# Nanobody substitutions against an ArsR family regulator

The target is an ArsR family transcriptional regulator, or possibly one domain of it. Its site is largely helical, with charged and hydrophobic residues side by side. All structures and binding outcomes here are computed predictions, not laboratory measurements.

Target sequence: MPKISTEKKDKIKEQIIFYLYSIFPKQIFTSDIAKELARDEEFIKDLLRDLEKNELVVKIKKNPQGTEYIRRSRWRISNKAHEIYQRSQKKSFTSEDI

Starting nanobody: QVQLVESGGGLVQSGDSLRLSCTASGRIISFFNVGWYRQAPGKRRELVADISRDGSTTYADSVKGRFTISRDNTKDTVYLQMNSLKPEDTAVYYCNARDRVLSIDYWGKGTQVTVSS

Predicted starting complex, target first:
Amino acid sequence: MPKISTEKKDKIKEQIIFYLYSIFPKQIFTSDIAKELARDEEFIKDLLRDLEKNELVVKIKKNPQGTEYIRRSRWRISNKAHEIYQRSQKKSFTSEDI
Amino acid sequence: QVQLVESGGGLVQSGDSLRLSCTASGRIISFFNVGWYRQAPGKRRELVADISRDGSTTYADSVKGRFTISRDNTKDTVYLQMNSLKPEDTAVYYCNARDRVLSIDYWGKGTQVTVSS
Repeated sequence: MPKISTEKKDKIKEQIIFYLYSIFPKQIFTSDIAKELARDEEFIKDLLRDLEKNELVVKIKKNPQGTEYIRRSRWRISNKAHEIYQRSQKKSFTSEDI
Repeated sequence: QVQLVESGGGLVQSGDSLRLSCTASGRIISFFNVGWYRQAPGKRRELVADISRDGSTTYADSVKGRFTISRDNTKDTVYLQMNSLKPEDTAVYYCNARDRVLSIDYWGKGTQVTVSS
């Protein structure tokens, strides 16, 4: 049900990536990401799936042996995307006093 | 730092073909939309062909039917096949790799293509 343009979706995806980059290597739940961005959780989940498909984030879902299922997924920026993004940030080096 | 490397340029005669290649260190070209641009002396850099991550292509009107952009993710390379070259195609050709979500806009140093009559 795409009521939001691809351009706007990409902007929100950028916000997700920026946030996950800032807390790397911490893994967080979909609901925590949605809360941080003040967005609907199901909408954020859909964007995270798209980001995962493009290998920009990784989903962490563990099934503890013999104890309980962990039904909620945690997310972090992928190592490759982190590396690419980090190189991009170094290009924009802030000037100090001259 | 990511470096884009263009190759395949050179001096050819009108009517000849050339194939340009664009690669990136770290096997990352598959993450990007990639475009070929060209700039002749004294002119603005112009888009020649673009291939998005999903394989969709666009072409400048001046090259439609003569140039083909393609992507080989197994070799982490984007190609520009240039057929029926004309003197007007003489320019430095640049590879550009972009990703909106990662806010990436990388350029190569360019490769010279010269087409003589």

Numbering runs sequentially along each chain, without an antibody scheme. Every substitution is in the binder, and each mutant is compared with the parent sequence, the best design so far.

## V101K

Problem: Is V101K bad news for predicted binding?

Solution: Yes, very bad news. Val101, in CDR3, rests against target Lys13, Ile17 and Leu56, whereas the mutant has no reliable placement. Lysine probably brings an unwelcome charge to a greasy patch bordered by another lysine.

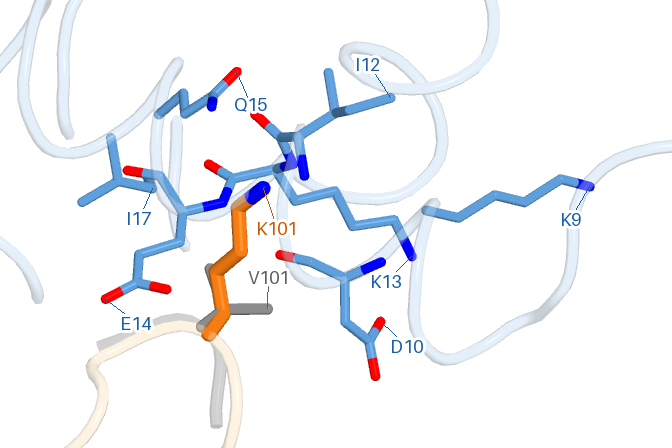
V101K overlaid on the parent pose near target Lys13, Glu14 and Ile17, with the old side chain gray, the new one orange and target residues blue. Each close-up shows one of several predicted models, with close polar atoms joined by dashes; a bond that most other predictions lack is treated as absent in the text.

## I28V and Y106L

Problem: True or false: with I28V and Y106L, predicted binding falls below that of the parent sequence.

Solution: False; it is about even, and the parent stays. In CDR1, the shorter Val28 keeps target Ile84 but loses Lys80. In CDR3, Tyr106 only grazes target Ile84 and Ser88, and Leu106 finds no lasting partner. Binder Gly26 and Leu102 also lose contacts, while Val101 gains target Leu51.

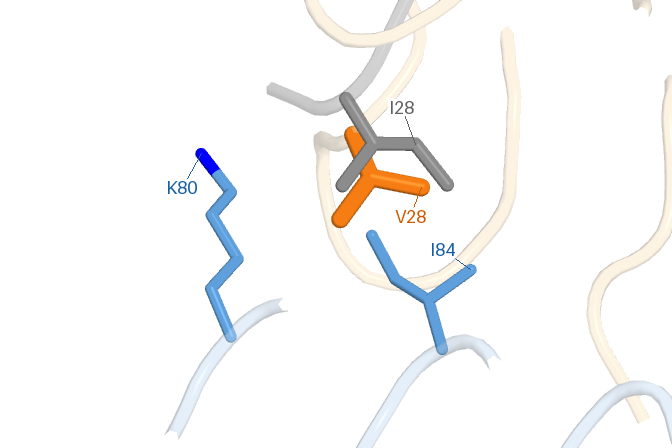
I28V beside target Lys80 and Ile84.

## G26D and R53L

Problem: Would the G26D and R53L mutant be preferred for engaging the target?

Solution: No, the parent is predicted to bind better. The backbone of Gly26 in CDR1 hydrogen-bonds to target Lys80, and Arg53 in CDR2 to the backbone of target Asn54. The mutant's pose is uncertain. Leucine cannot make arginine's bond and aspartate may strain the loop, so either could be responsible.

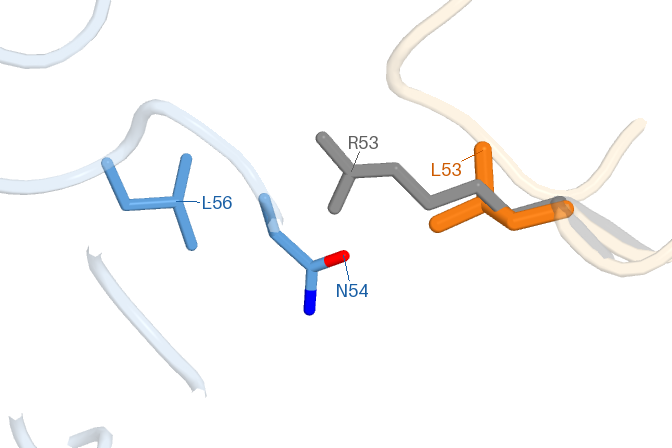
R53L overlaid on the parent pose near target Asn54 and Leu56.

## V101I and L102F

Problem: Assuming a mutant with V101I and L102F were built, would it beat the parent sequence?

Solution: Probably not; they are predicted to be even, so the parent stays. The binder shifts. Ile101 keeps target Ile17 but trades Lys13 and Leu56 for Glu14 and Phe18. Its CDR3 neighbor Phe102 keeps target Tyr85 but trades Leu56 and Ile84 for Phe18, Tyr21 and Gln89. The larger hydrophobic pair seems to find a different, comparable fit.

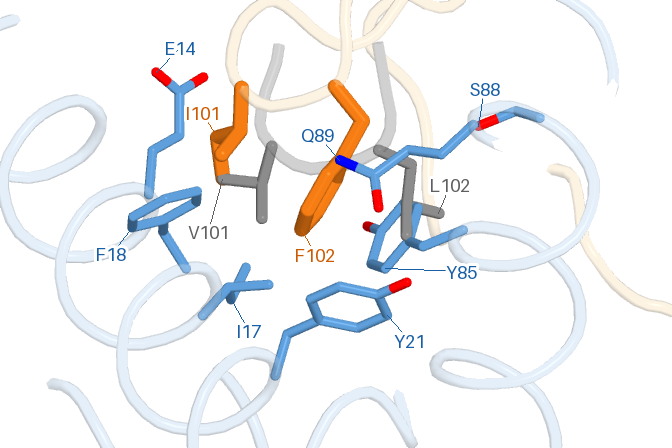
V101I and L102F near target Ile17, Phe18, Tyr21 and Tyr85, with the old binder overlaid on the new pose.

## R53L and V101I

Problem: What are R53L and V101I likely to do to binding?

Solution: Likely diminish it. Arg53's contact with target Asn54 and Val101's hydrophobic packing give way to an uncertain pose. R53L has now appeared in two weaker mutants, which suggests its lost hydrogen bond matters, though it is never tested alone.

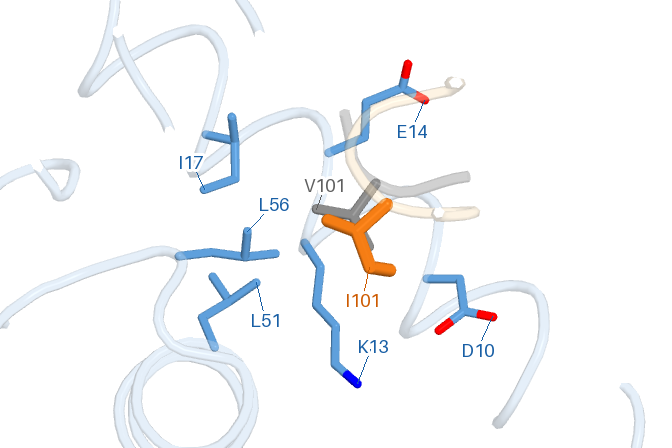
V101I near target Lys13, Ile17 and Leu56.

## F31H

Problem: Is F31H bad news for predicted binding?

Solution: Yes, it is. Phe31, in CDR1, lies against target Glu55, Leu56, Lys80 and Ile84, and the mutant cannot be placed with confidence. Histidine keeps a ring, but a smaller, more polar one that probably covers this surface less well.

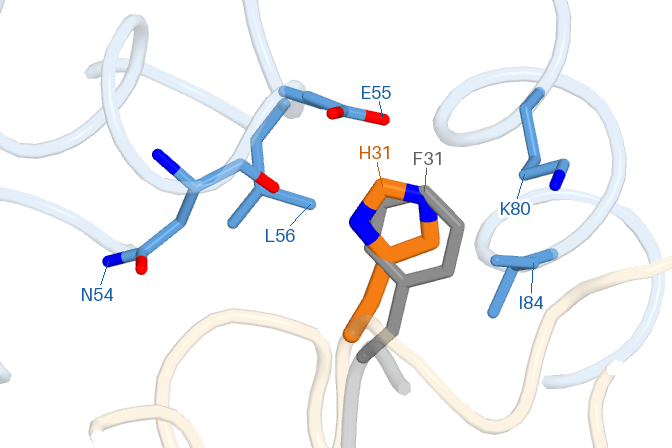
F31H near target Glu55, Leu56, Lys80 and Ile84.

## L102I

Problem: True or false: with L102I, the binder is expected to bind less well than the parent sequence.

Solution: True, far less well. Leu102 nestles among target Leu56, Ile84 and Tyr85, but the mutant has no convincing pose. Isoleucine is the same size and branches nearer the backbone, so shape appears to matter here.

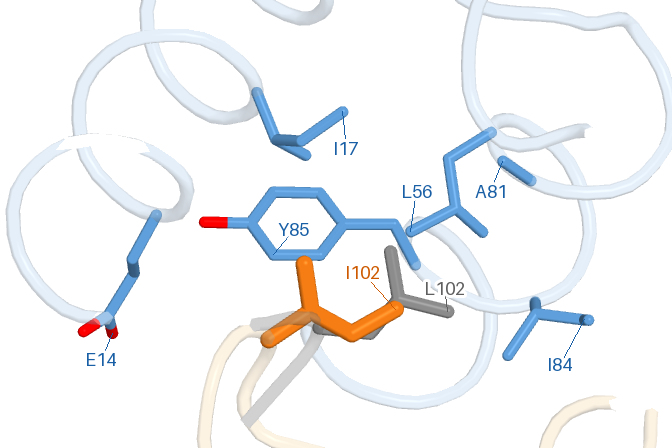
L102I overlaid on the parent pose near target Leu56, Ile84 and Tyr85.

## R53Q and I104K

Problem: Would the R53Q and I104K mutant be preferred for engaging the target?

Solution: No, the parent is predicted to bind far better. Arg53 bonds to target Asn54 and Ile104, in CDR3, touches target Ile84; the mutant's placement is unresolved. Glutamine may be too short, or lysine too long and charged beside a hydrophobic residue.

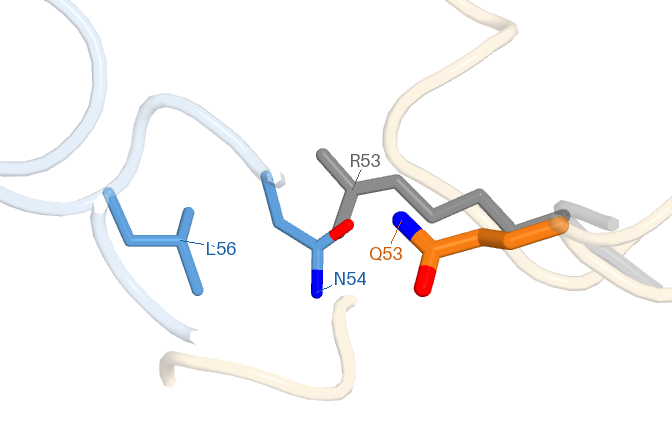
R53Q overlaid on the parent pose near target Asn54 and Leu56.

## L102K

Problem: Assuming the L102K mutant were built, would it beat the parent sequence?

Solution: Probably not; it is predicted to fall far short. No dependable pose emerges. Taking leucine's place among target Leu56, Ile84 and Tyr85 would presumably mean burying a charge, which is costly.

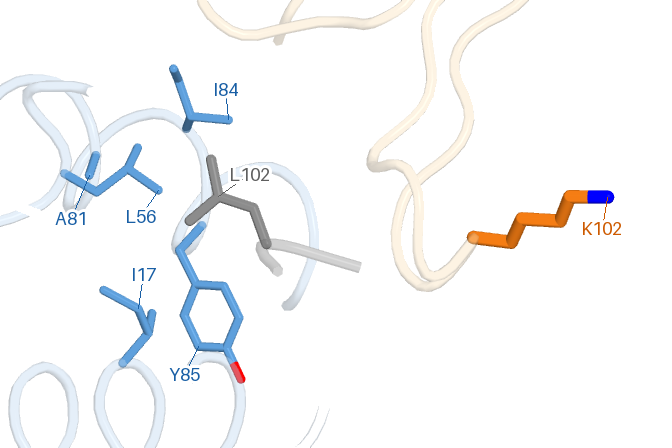
L102K overlaid on the parent pose near target Leu56, Ile84 and Tyr85.

## F31N and V101I

Problem: What are F31N and V101I likely to do to binding?

Solution: Likely weaken it. Both original residues touch target Leu56, and the mutant's pose is unclear. Small, polar asparagine is a plausible cause, given the histidine result, but Ile101 may contribute.

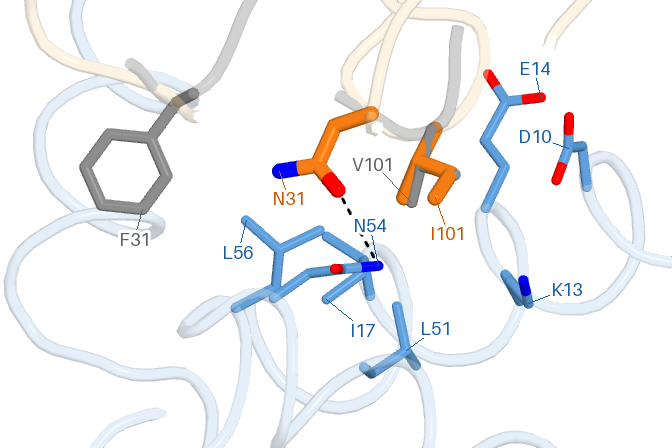
F31N and V101I near target Ile17, Asn54 and Leu56.

## F31G

Problem: Is F31G bad news for predicted binding?

Solution: Yes. Glycine removes the ring that covers target Leu56 and Ile84, and the model settles on no clear pose. Together, the three replacements suggest that this position needs hydrophobic bulk.

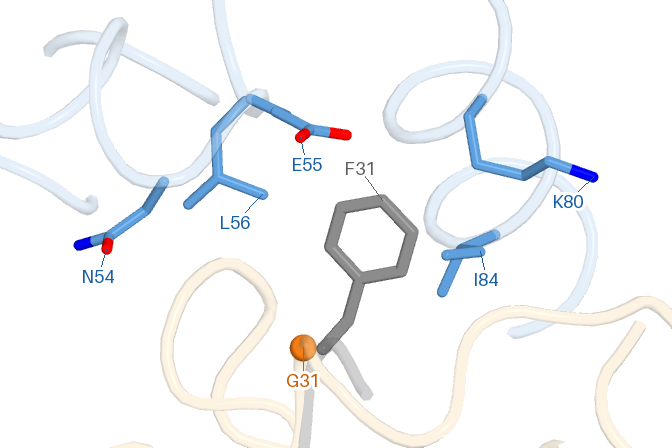
F31G overlaid on the parent pose near target Glu55, Leu56, Lys80 and Ile84.

## R100V

Problem: True or false: R100V lowers predicted binding relative to the parent sequence.

Solution: True, and by a lot. Arg100, in CDR3, leans on target Asp10 and forms a salt bridge with it. The mutant has no trustworthy placement, probably because valine lacks both the reach and the charge.

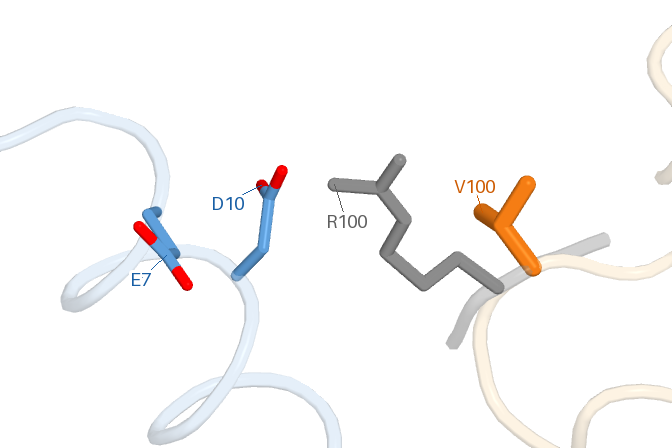
R100V near target Glu7 and Asp10.

## S103R and I104A

Problem: Would the S103R and I104A mutant be preferred for engaging the target?

Solution: Yes, it is predicted to bind far better, and becomes the parent sequence. In CDR3, Ser103 hydrogen-bonds to target Glu14; Arg103 instead lies against target Tyr85 and makes a backbone hydrogen bond with Ser88. Ala104 only brushes target Ile84 and Ser88, while binder Leu102 gains target Ala81. The loop may be seating better, but this mutant cannot divide the credit.

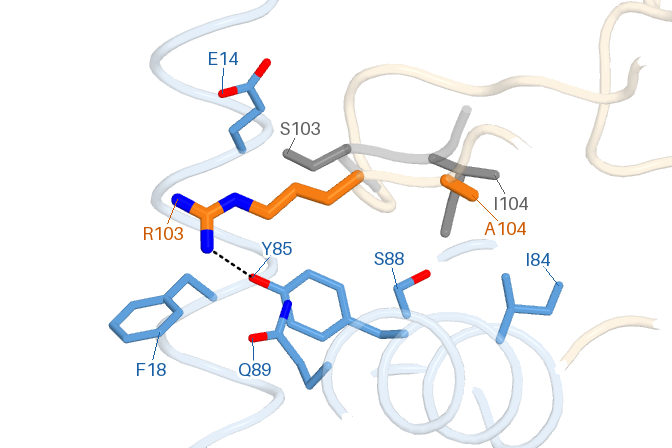
S103R and I104A near target Glu14, Ile84, Tyr85 and Ser88.

## R100Y

Problem: Assuming the R100Y mutant were built, would it beat the parent sequence?

Solution: Probably not; predicted binding drops sharply. Arg100 now forms a salt bridge with target Glu14, despite the like charge of target Lys11 nearby. Tyrosine yields no firm pose. Neither a small nor a large neutral residue serves, which points to the positive charge.

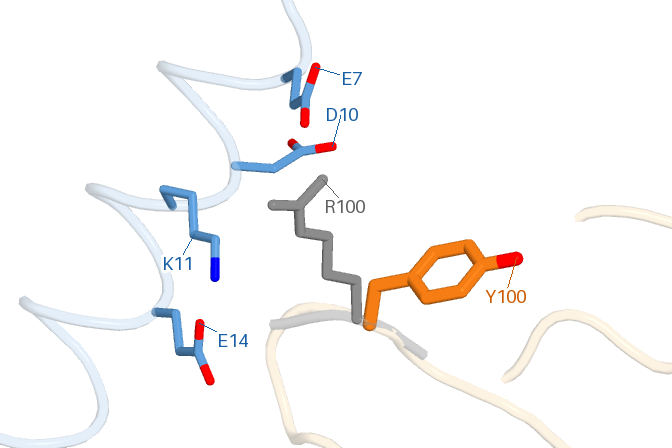
R100Y near target Glu7, Asp10, Lys11 and Glu14.

## Y106F

Problem: What is Y106F likely to do to binding?

Solution: Likely enhance it, and the substitution is kept. Tyr106 hydrogen-bonds to target Ser88 in the parent, whereas Phe106 packs against Arg87 and Ser88. Binder Val2, in the framework, also reaches Arg87, and Leu102 gains a backbone bond to Ser88, though Arg53 loses a bond to target Asn54. Dropping the hydroxyl may let the ring settle closer.

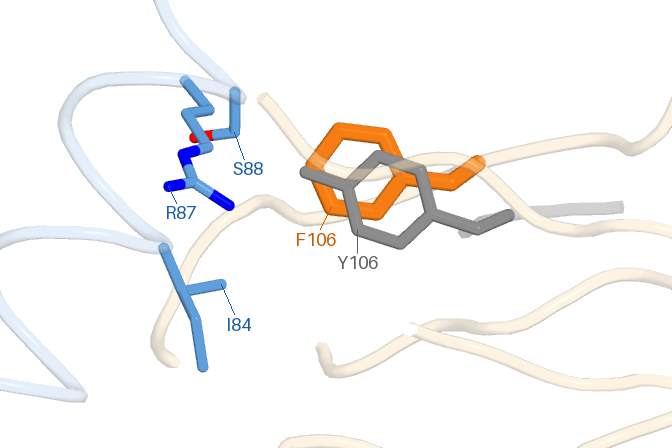
Y106F near target Ile84, Arg87 and Ser88.

## V101L

Problem: Is V101L bad news for predicted binding?

Solution: No, it is good news, and this mutant becomes the parent. Leu101 keeps valine's contacts with target Lys13 and Leu56 and exchanges Ile17 for Glu14. Its extra reach probably suits the carbon portions of those side chains without adding a charge.

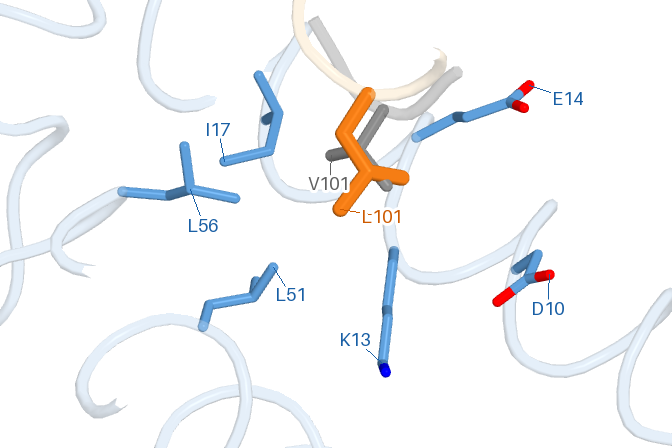
V101L near target Lys13, Glu14, Ile17 and Leu56.

## L102I

Problem: True or false: in the current parent sequence, L102I reduces predicted binding.

Solution: True, greatly. Ile102 still touches target Leu56, Ile84 and Tyr85, but loses Ala81 and the backbone bond to Ser88. Binder Phe106 loses target Arg87, and at target Lys80 a backbone bond from binder Arg27 gives way to packing by Ile28. Branching near the backbone may disturb how the loop sits.

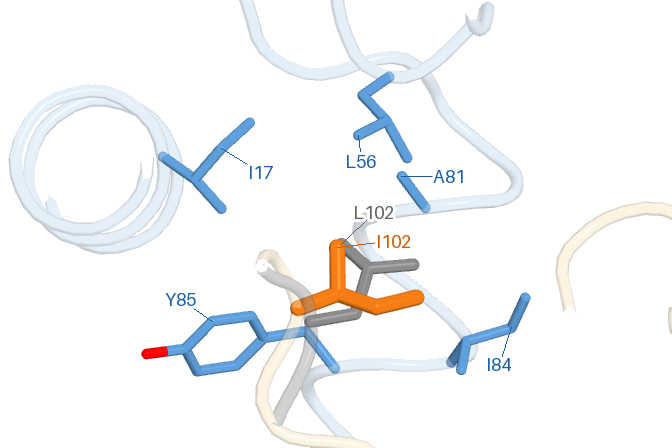
L102I near target Leu56, Ala81, Ile84 and Tyr85.

## A104I

Problem: Would the A104I mutant be preferred for engaging the target?

Solution: No, the parent is predicted to bind far better. Restored Ile104 presses on target Ile84 and Ser88, which alanine hardly reaches, yet binder Arg103 loses its backbone bond to Ser88 and Phe106 loses target Arg87. The extra bulk seems to prop the loop away. With this position isolated, alanine evidently matters in this background.

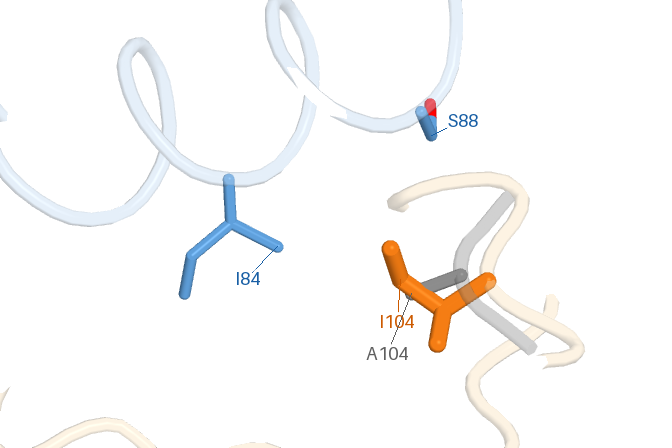
A104I beside target Ile84 and Ser88.

## What the predictions favor

The best design carries V101L, S103R, I104A and Y106F. It has a confidently modelled interface and is predicted to bind far better than the starting nanobody.

Its sequence: QVQLVESGGGLVQSGDSLRLSCTASGRIISFFNVGWYRQAPGKRRELVADISRDGSTTYADSVKGRFTISRDNTKDTVYLQMNSLKPEDTAVYYCNARDRLLRADFWGKGTQVTVSS

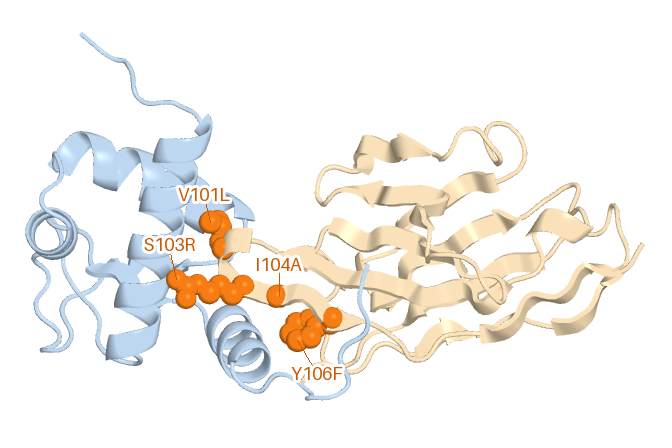
The whole complex, with the target pale blue, the binder pale orange and side chains that differ from the start as orange spheres.

The predictions favor a hydrophobic center, with binder Phe31 and Leu102 covering target Leu56 and Ile84, and Leu101 beside them against target Lys13, Glu14 and Leu56. At one edge, binder position 100 needs a long, positive side chain, which in the best design pairs with target Glu7, Asp10 and Glu14. Binder Arg53 seems worth keeping for target Asn54, although it is never changed alone.

Along the target helix bearing Tyr85, Arg87 and Ser88, the favored binder has a small residue at 104 and a plain aromatic ring at 106. Arg103 lies on Tyr85, but its separate contribution is untested.

The predictions disfavor lysine at binder positions 101 and 102, isoleucine at 102, small or polar residues at 31, neutral residues at 100 and bulk at 104, where extra local contact appears to cost the neighbors their fit.